The target is a bacterial PIN domain-containing protein.

Target sequence: MKRPLVFLDADVLFAGVAAPTEQGASHVVLRLGEITLIECVTSTQVVTEVERNFEKKLPSKLPELRLIISRSLRVVPDPEPHELPPYKGQADPKDLPILIAALTHGCRYLLTFNIRHYEPATSEILVQRPGDFLATIRTLLVQLAAGTEKT

Starting binder sequence: NKLKKMEKKIKKKYEKELKLVQKWAKKKGFSEEIQKFLKEFILMLLKNELKKLKKEFKKKKKKKN

In silico complex, binder last:
Amino acid sequence: MKRPLVFLDADVLFAGVAAPTEQGASHVVLRLGEITLIECVTSTQVVTEVERNFEKKLPSKLPELRLIISRSLRVVPDPEPHELPPYKGQADPKDLPILIAALTHGCRYLLTFNIRHYEPATSEILVQRPGDFLATIRTLLVQLAAGTEKT
Amino acid sequence: NKLKKMEKKIKKKYEKELKLVQKWAKKKGFSEEIQKFLKEFILMLLKNELKKLKKEFKKKKKKKN
């Protein structure tokens, strides 16, 4: 079975590292990526934004953020400016490169707290809050476990 | 009474799913730490679903009264 590719927006990545409670949905998503049950993807733009926010708000956690990115995230390049126009209107202007990066690198999920910022024209990507995504992963786990019992 | 019946149904579903996932995790050779994480993840989702159900029953009761 193919691991789902899951794109992390800056707010989700920030929350997952900044609030390391074991019950936090964003933190659980990062843990799922660490154990390779999902593949966590993000972009250069997201990394730049999150590093800047940690530098300002939680500089002591910046080494931890960098470790998590290097170990557990696939960082993809931002789209070129000429790639943006076909997708105009599918996200708020500042978030459009994030949506394009997720789509062009085959992500099935884009995780964000700001779901209203995204209106993709395709159903090939699902924009979800981290908590809603965890319910989907439960279903995937049960399907994997049931398939193993059959064989 | 109705609430307790629905809670029992949800708990039974999650118990079954937890057993399946635990068996799968052992067969996959995941460490004890990862097995513990997967158990806690499933139990967290159960807790959230029960909380949601209780909240919806409170809303129904308020509307009727």

Every structure and every change in binding described here is predicted, not measured.

Does Y14Q sacrifice binding strength?

Result: Yes, predicted strength is sacrificed. Tyr14, in the binder's first helix, lies against the target's Arg138, which glutamine hardly reaches. The binder's Glu49 gains a salt bridge to that arginine, but this apparently cannot replace the broad aromatic surface. The starting binder remains the best design so far.

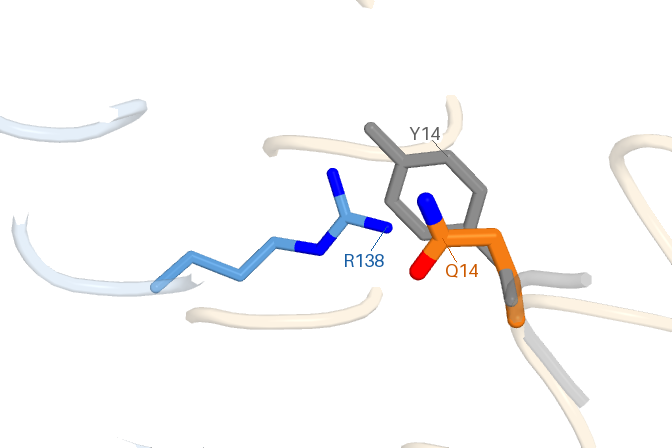
Y14Q beside the target's Arg138, with the old side chain gray, the new one orange and target residues blue. In every panel, a dashed line is a polar contact in that particular model; the text follows the consensus of the predictions, so the two can differ.

Evaluate E17Q with L20Q: better binder, worse binder, or equivalent?

Result: A worse binder, by prediction. In the first helix, Glu17 forms a salt bridge with the target's Arg138. Glutamine reduces this to a hydrogen bond while staying against the target's Val142. Binder position 20 only grazes the target with either side chain. The lost charge pairing is a plausible cause, although the effects of the two substitutions cannot be separated.

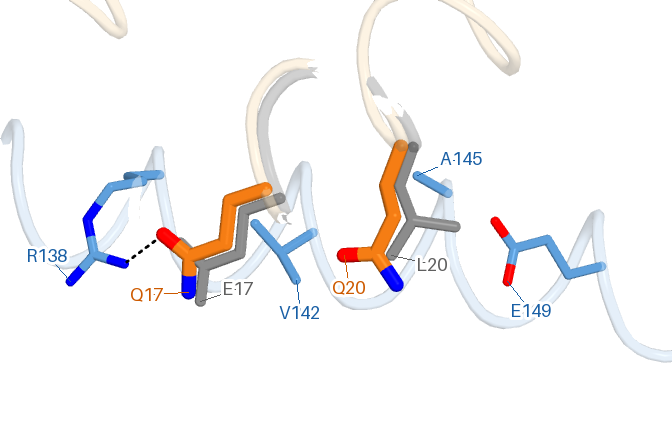
E17Q and L20Q with the target's Arg138, Val142, Ala145 and Glu149.

Does F37L leave binding intact?

Result: No, it impairs predicted binding. Phe37, in the binder's second helix, spreads across the target's Val28, Arg31, Leu32 and Ile35. Leucine keeps only the Arg31 contact. It is hydrophobic too, but seems too small to cover this patch, and a new contact between the binder's Phe41 and the target's Arg138 does not compensate.

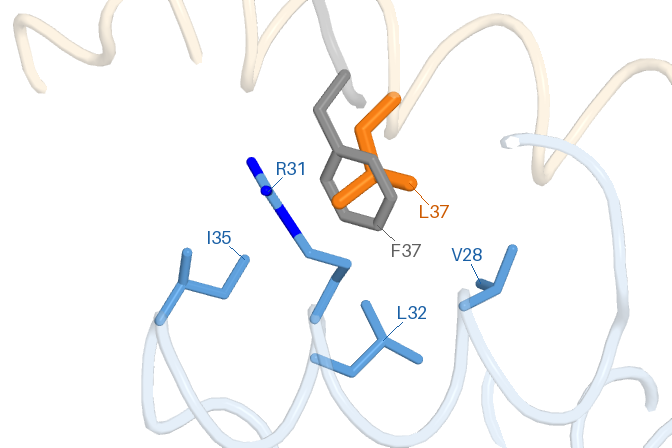
F37L with the target's Val28, Arg31, Leu32 and Ile35.

Does Y14Q with K27Y sacrifice binding strength?

Result: Yes, computed strength falls. Binder position 14 again loses most of its contact with the target's Arg138. Farther along the first helix, Lys27 brushes the target's Thr148 and Thr151, while tyrosine finds no lasting partner. Y14Q is already unfavorable alone, and K27Y does not rescue it.

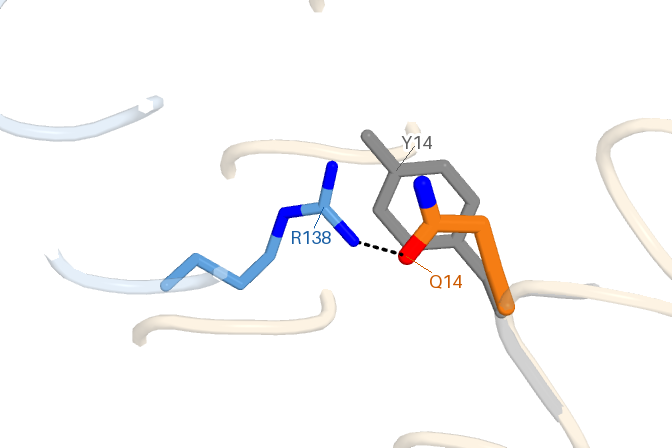
Y14Q beside the target's Arg138.

Evaluate E17R with W24F: better binder, worse binder, or equivalent?

Result: A far worse binder in the prediction, with no reliable placement on the target. Arginine at binder position 17 would put a positive charge beside the target's Arg138. Phenylalanine would shrink the large ring system with which the binder's Trp24 covers the target's Leu141, Leu144, Ala145 and Thr148. Either change, or both, could be responsible.

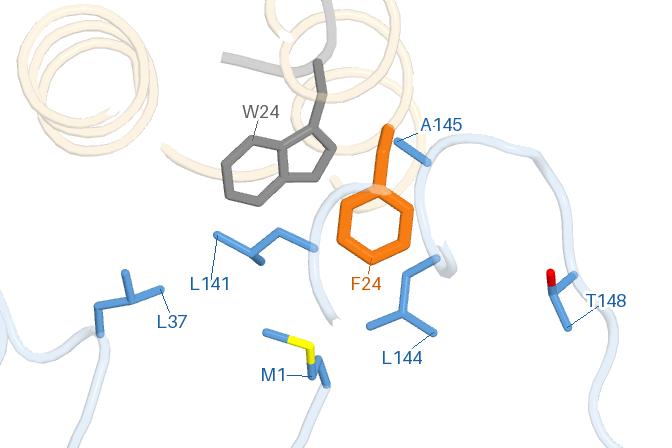
W24F with target residues including Leu141, Leu144, Ala145 and Thr148.

Does E33D leave binding intact?

Result: Yes, predicted binding is essentially untouched. Glu33, in the second helix, only skims the target's Arg31, and aspartate does likewise. Shortening a peripheral side chain while keeping its charge appears to matter little. The substitution is not carried forward.

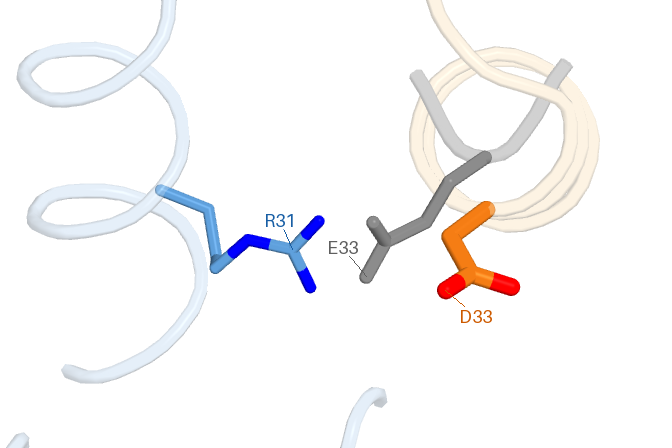
E33D beside the target's Arg31.

Does Y14V with F37M sacrifice binding strength?

Result: Yes, modelled binding weakens. Valine scarcely reaches the target's Arg138, and methionine, like leucine before it, holds the target's Arg31 but lets go of Val28, Leu32 and Ile35. The binder's Met44 also leaves the target's Gln23, while its Phe41 and Glu49 gain contacts with Arg138. Losing the two aromatic rings probably outweighs those gains.

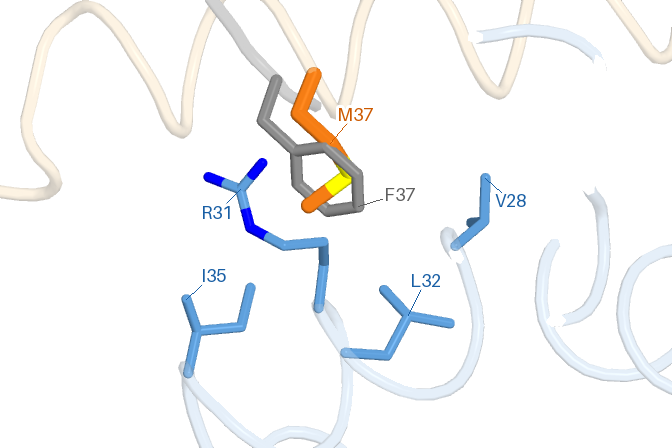
F37M with the target's Val28, Arg31, Leu32 and Ile35.

Evaluate E17L: better binder, worse binder, or equivalent?

Result: A worse binder is predicted, and how it sits on the target is uncertain. Leucine might suit the target's Val142, but it cannot reproduce the salt bridge from the binder's Glu17 to the target's Arg138. This suggests that glutamate is useful here, at least in the present arrangement.

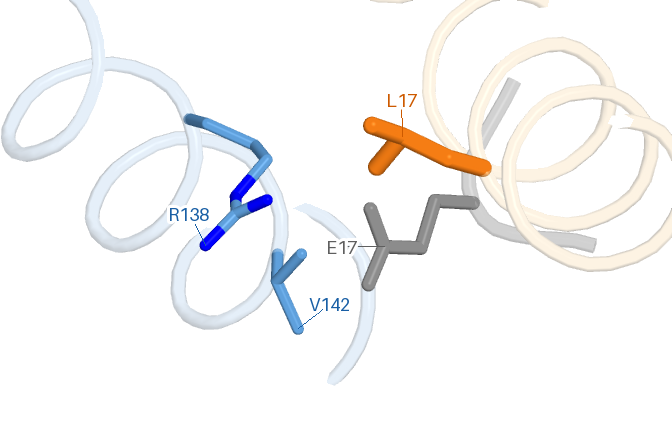
E17L with the target's Arg138 and Val142.

Does L38F with F57Y leave binding intact?

Result: Yes, and the pair improves predicted binding. Both positions lie in the second helix. Leu38 hardly reaches the target's Ile35 and Leu141, whereas phenylalanine rests against both. Position 57 has no stable target contact before or after. A close approach of like charges, the binder's Glu40 and the target's Glu22, also disappears. Fuller hydrophobic packing is a plausible explanation, though neither substitution is tested alone. This variant becomes the best design so far, and both substitutions are carried forward.

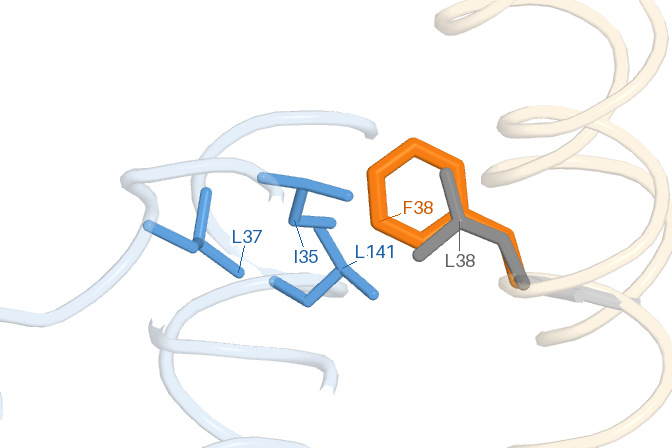
L38F with the target's Ile35, Leu37 and Leu141.

Does L20F sacrifice binding strength?

Result: Yes, a great deal of predicted strength is lost, and no clear bound arrangement emerges. Leu20, in the first helix, makes only glancing contact with the target's Ala145. A rigid ring may be hard to accommodate there, but that light contact does not explain so large a loss.

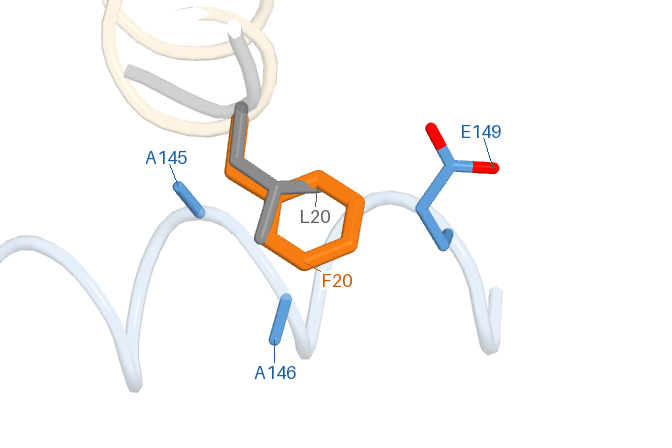
L20F with the target's Ala145, Ala146 and Glu149.

Evaluate E17A with M44D: better binder, worse binder, or equivalent?

Result: A far worse binder by computation, with an uncertain position on the target. Alanine removes the charge that pairs with the target's Arg138. In the second helix, Met44 now lies against the target's Val28, and aspartate would bring a charge to that nonpolar contact. Both changes could contribute.

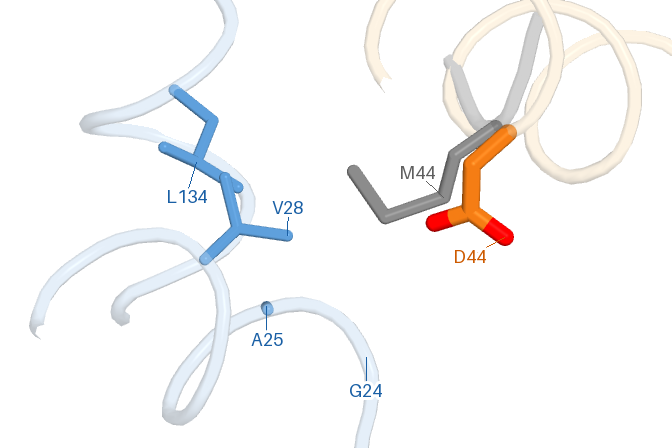
M44D laid onto the earlier design's pose, with the target's Gly24, Ala25, Val28 and Leu134.

Does K28R with F38R leave binding intact?

Result: No, predicted binding is severely impaired, and the binder cannot be placed with confidence. K28R preserves the charge at a first-helix position with no persistent target contact. F38R swaps the ring lying on the target's Ile35 and Leu141 for a charged group that is costly to bury. That makes F38R the likelier cause, though this variant does not isolate it.

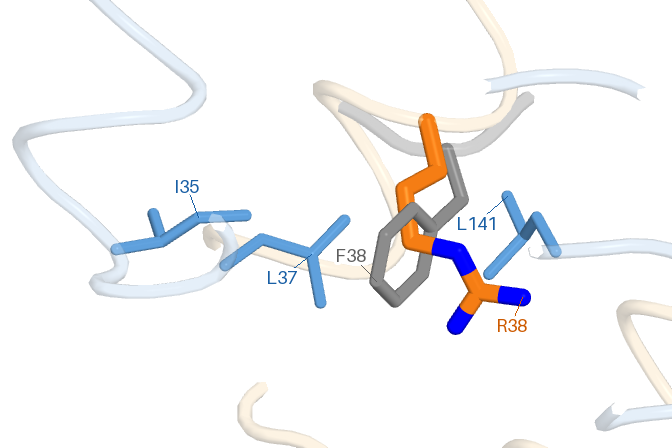
F38R laid onto the earlier design's pose, with the target's Ile35, Leu37 and Leu141.

Does F41S sacrifice binding strength?

Result: Yes, expected strength drops sharply, leaving no dependable model of the complex. Phe41 reaches from the binder's second helix to the target's Val28, Leu134, Ile137, Arg138 and Leu141. Small, polar serine would presumably leave this mostly hydrophobic center of the site unfilled.

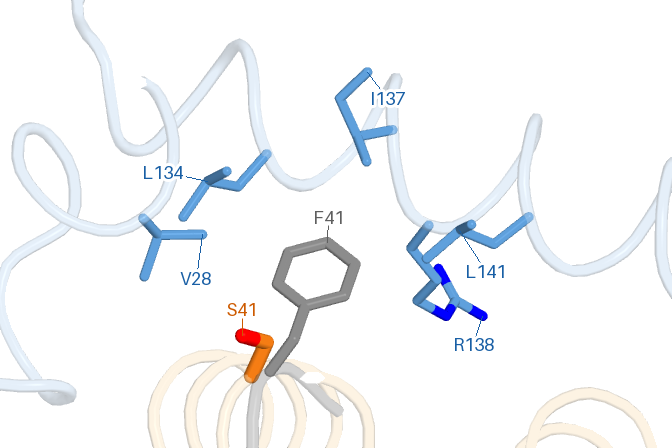
F41S with the target's Val28, Leu134, Ile137, Arg138 and Leu141.

Evaluate L20V: better binder, worse binder, or equivalent?

Result: A worse binder, as modelled. Valine sits against the target's Ala145 and Ala146, where leucine only brushes Ala145, and the binder's Glu33 gains a salt bridge to the target's Arg31. These added contacts do not explain the decline. One possibility is that valine, which branches close to the backbone, suits the helix less well.

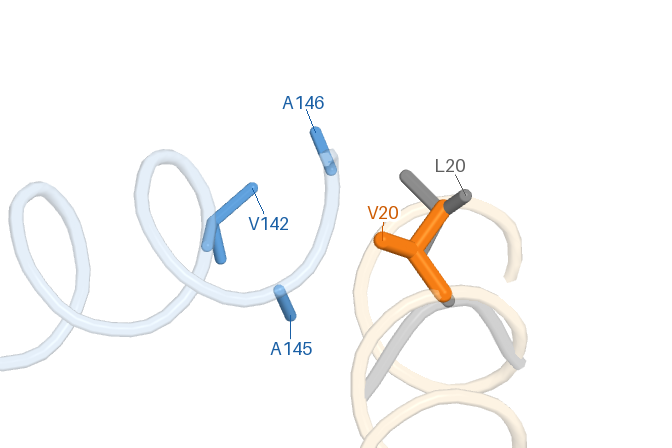
L20V with the target's Val142, Ala145 and Ala146.

Does F37Y leave binding intact?

Result: No, it greatly impairs computed binding, and the bound position becomes unclear. Tyrosine adds just a hydroxyl to the ring that covers the target's Val28, Arg31, Leu32 and Ile35. That group may lack room or a hydrogen-bond partner. Together with the leucine and methionine variants, this suggests that the patch favors a ring that is both broad and nonpolar.

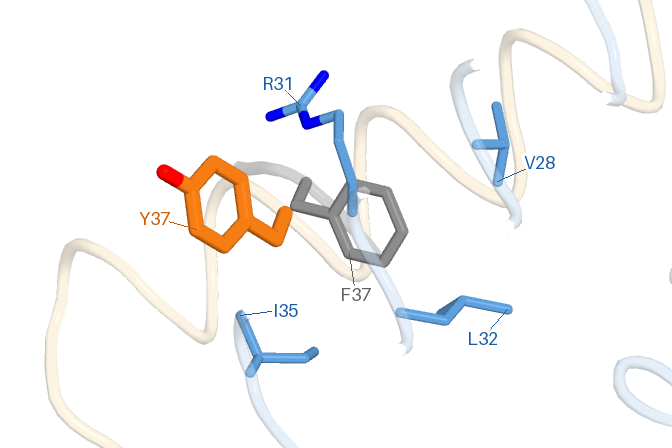
F37Y with the target's Val28, Arg31, Leu32 and Ile35.

Does Y14D with E17D sacrifice binding strength?

Result: Yes, the predicted loss is large. Both aspartates form salt bridges with the target's Arg138, the binder's Asp17 still meets the target's Val142, and the binder's Lys23 gains packing against the target's Glu149. The contacts alone do not account for the outcome. Loss of the tyrosine ring and aspartate's poor fit to helices may outweigh the charge pairing.

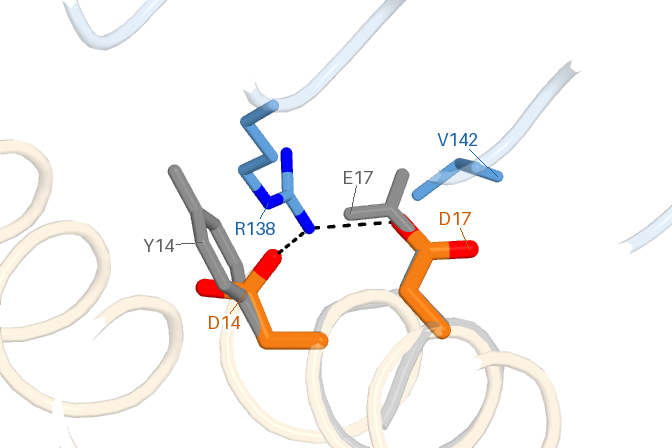
Y14D and E17D with the target's Arg138 and Val142.

Evaluate F38M: better binder, worse binder, or equivalent?

Result: A worse binder is expected. Methionine settles against the target's Leu37, in a loop, instead of Ile35 and Leu141 in its helices. This single substitution supports the idea that the ring at binder position 38 helps by bridging those two hydrophobic residues.

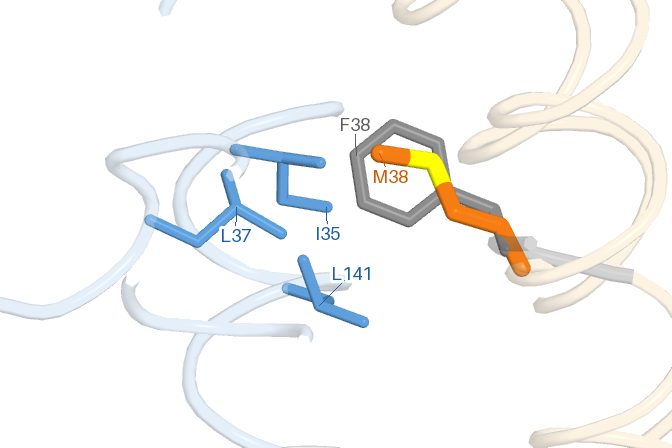
F38M with the target's Ile35, Leu37 and Leu141.

Does L45G leave binding intact?

Result: Yes, and it greatly improves predicted binding. Leu45, in the second helix, lies against the target's Leu134 and Arg138, while glycine only grazes Arg138. The contacts around that arginine reorganize: it gains a backbone hydrogen bond with the binder's Phe41 and packing from the binder's Ile42. On the first helix, it loses the Tyr14 contact and the Glu17 salt bridge, but also escapes the nearby positive charge of Lys13. Although glycine usually destabilizes helices, removing the leucine may give the arginine room to settle against the second helix. The substitution is kept.

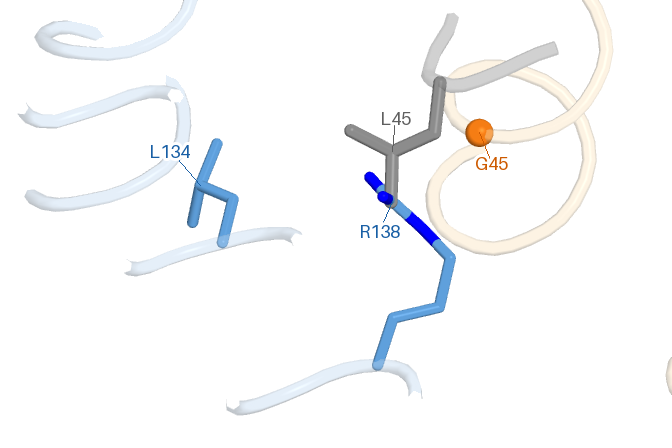
L45G with the target's Leu134 and Arg138.

The best design overall carries L38F, L45G and F57Y. It is predicted to bind far better than the starting binder, and its interface is modelled with confidence.

Final binder sequence: NKLKKMEKKIKKKYEKELKLVQKWAKKKGFSEEIQKFFKEFILMGLKNELKKLKKEYKKKKKKKN

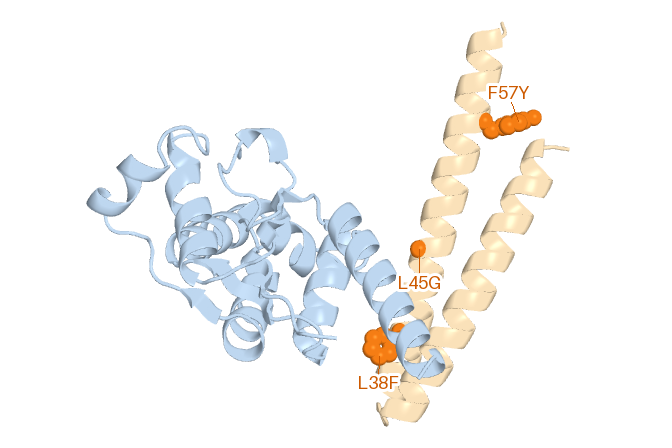
The final complex, with the target pale blue, the binder pale orange and the side chains that differ from the start as orange spheres.

For this target, the predictions favor an aromatic, largely nonpolar binder face. In the second helix, Phe37 covers the target's Val28, Arg31, Leu32 and Ile35, Phe38 meets its Leu141, and Phe41 fills the center near its Leu134 and Ile137. The binder's Ile34 and Met44 extend this surface. From the first helix, Val21 and Trp24 cover the target's helix from Leu141 to Thr148, and Lys23 pairs with the target's Glu149.

Around the target's Arg138, the predictions favor making room, with glycine at binder position 45 and contacts from Phe41 and Ile42. The binder's Tyr14 and Glu17 are preferred while Leu45 is present, but their value alongside Gly45 is untested. The predictions disfavor smaller or more polar replacements for the binder's Phe37, Phe38 and Phe41, even tyrosine at 37, as well as phenylalanine or valine in place of its Leu20. Extra salt bridges do not rescue predicted binding in any variant that gives up aromatic packing.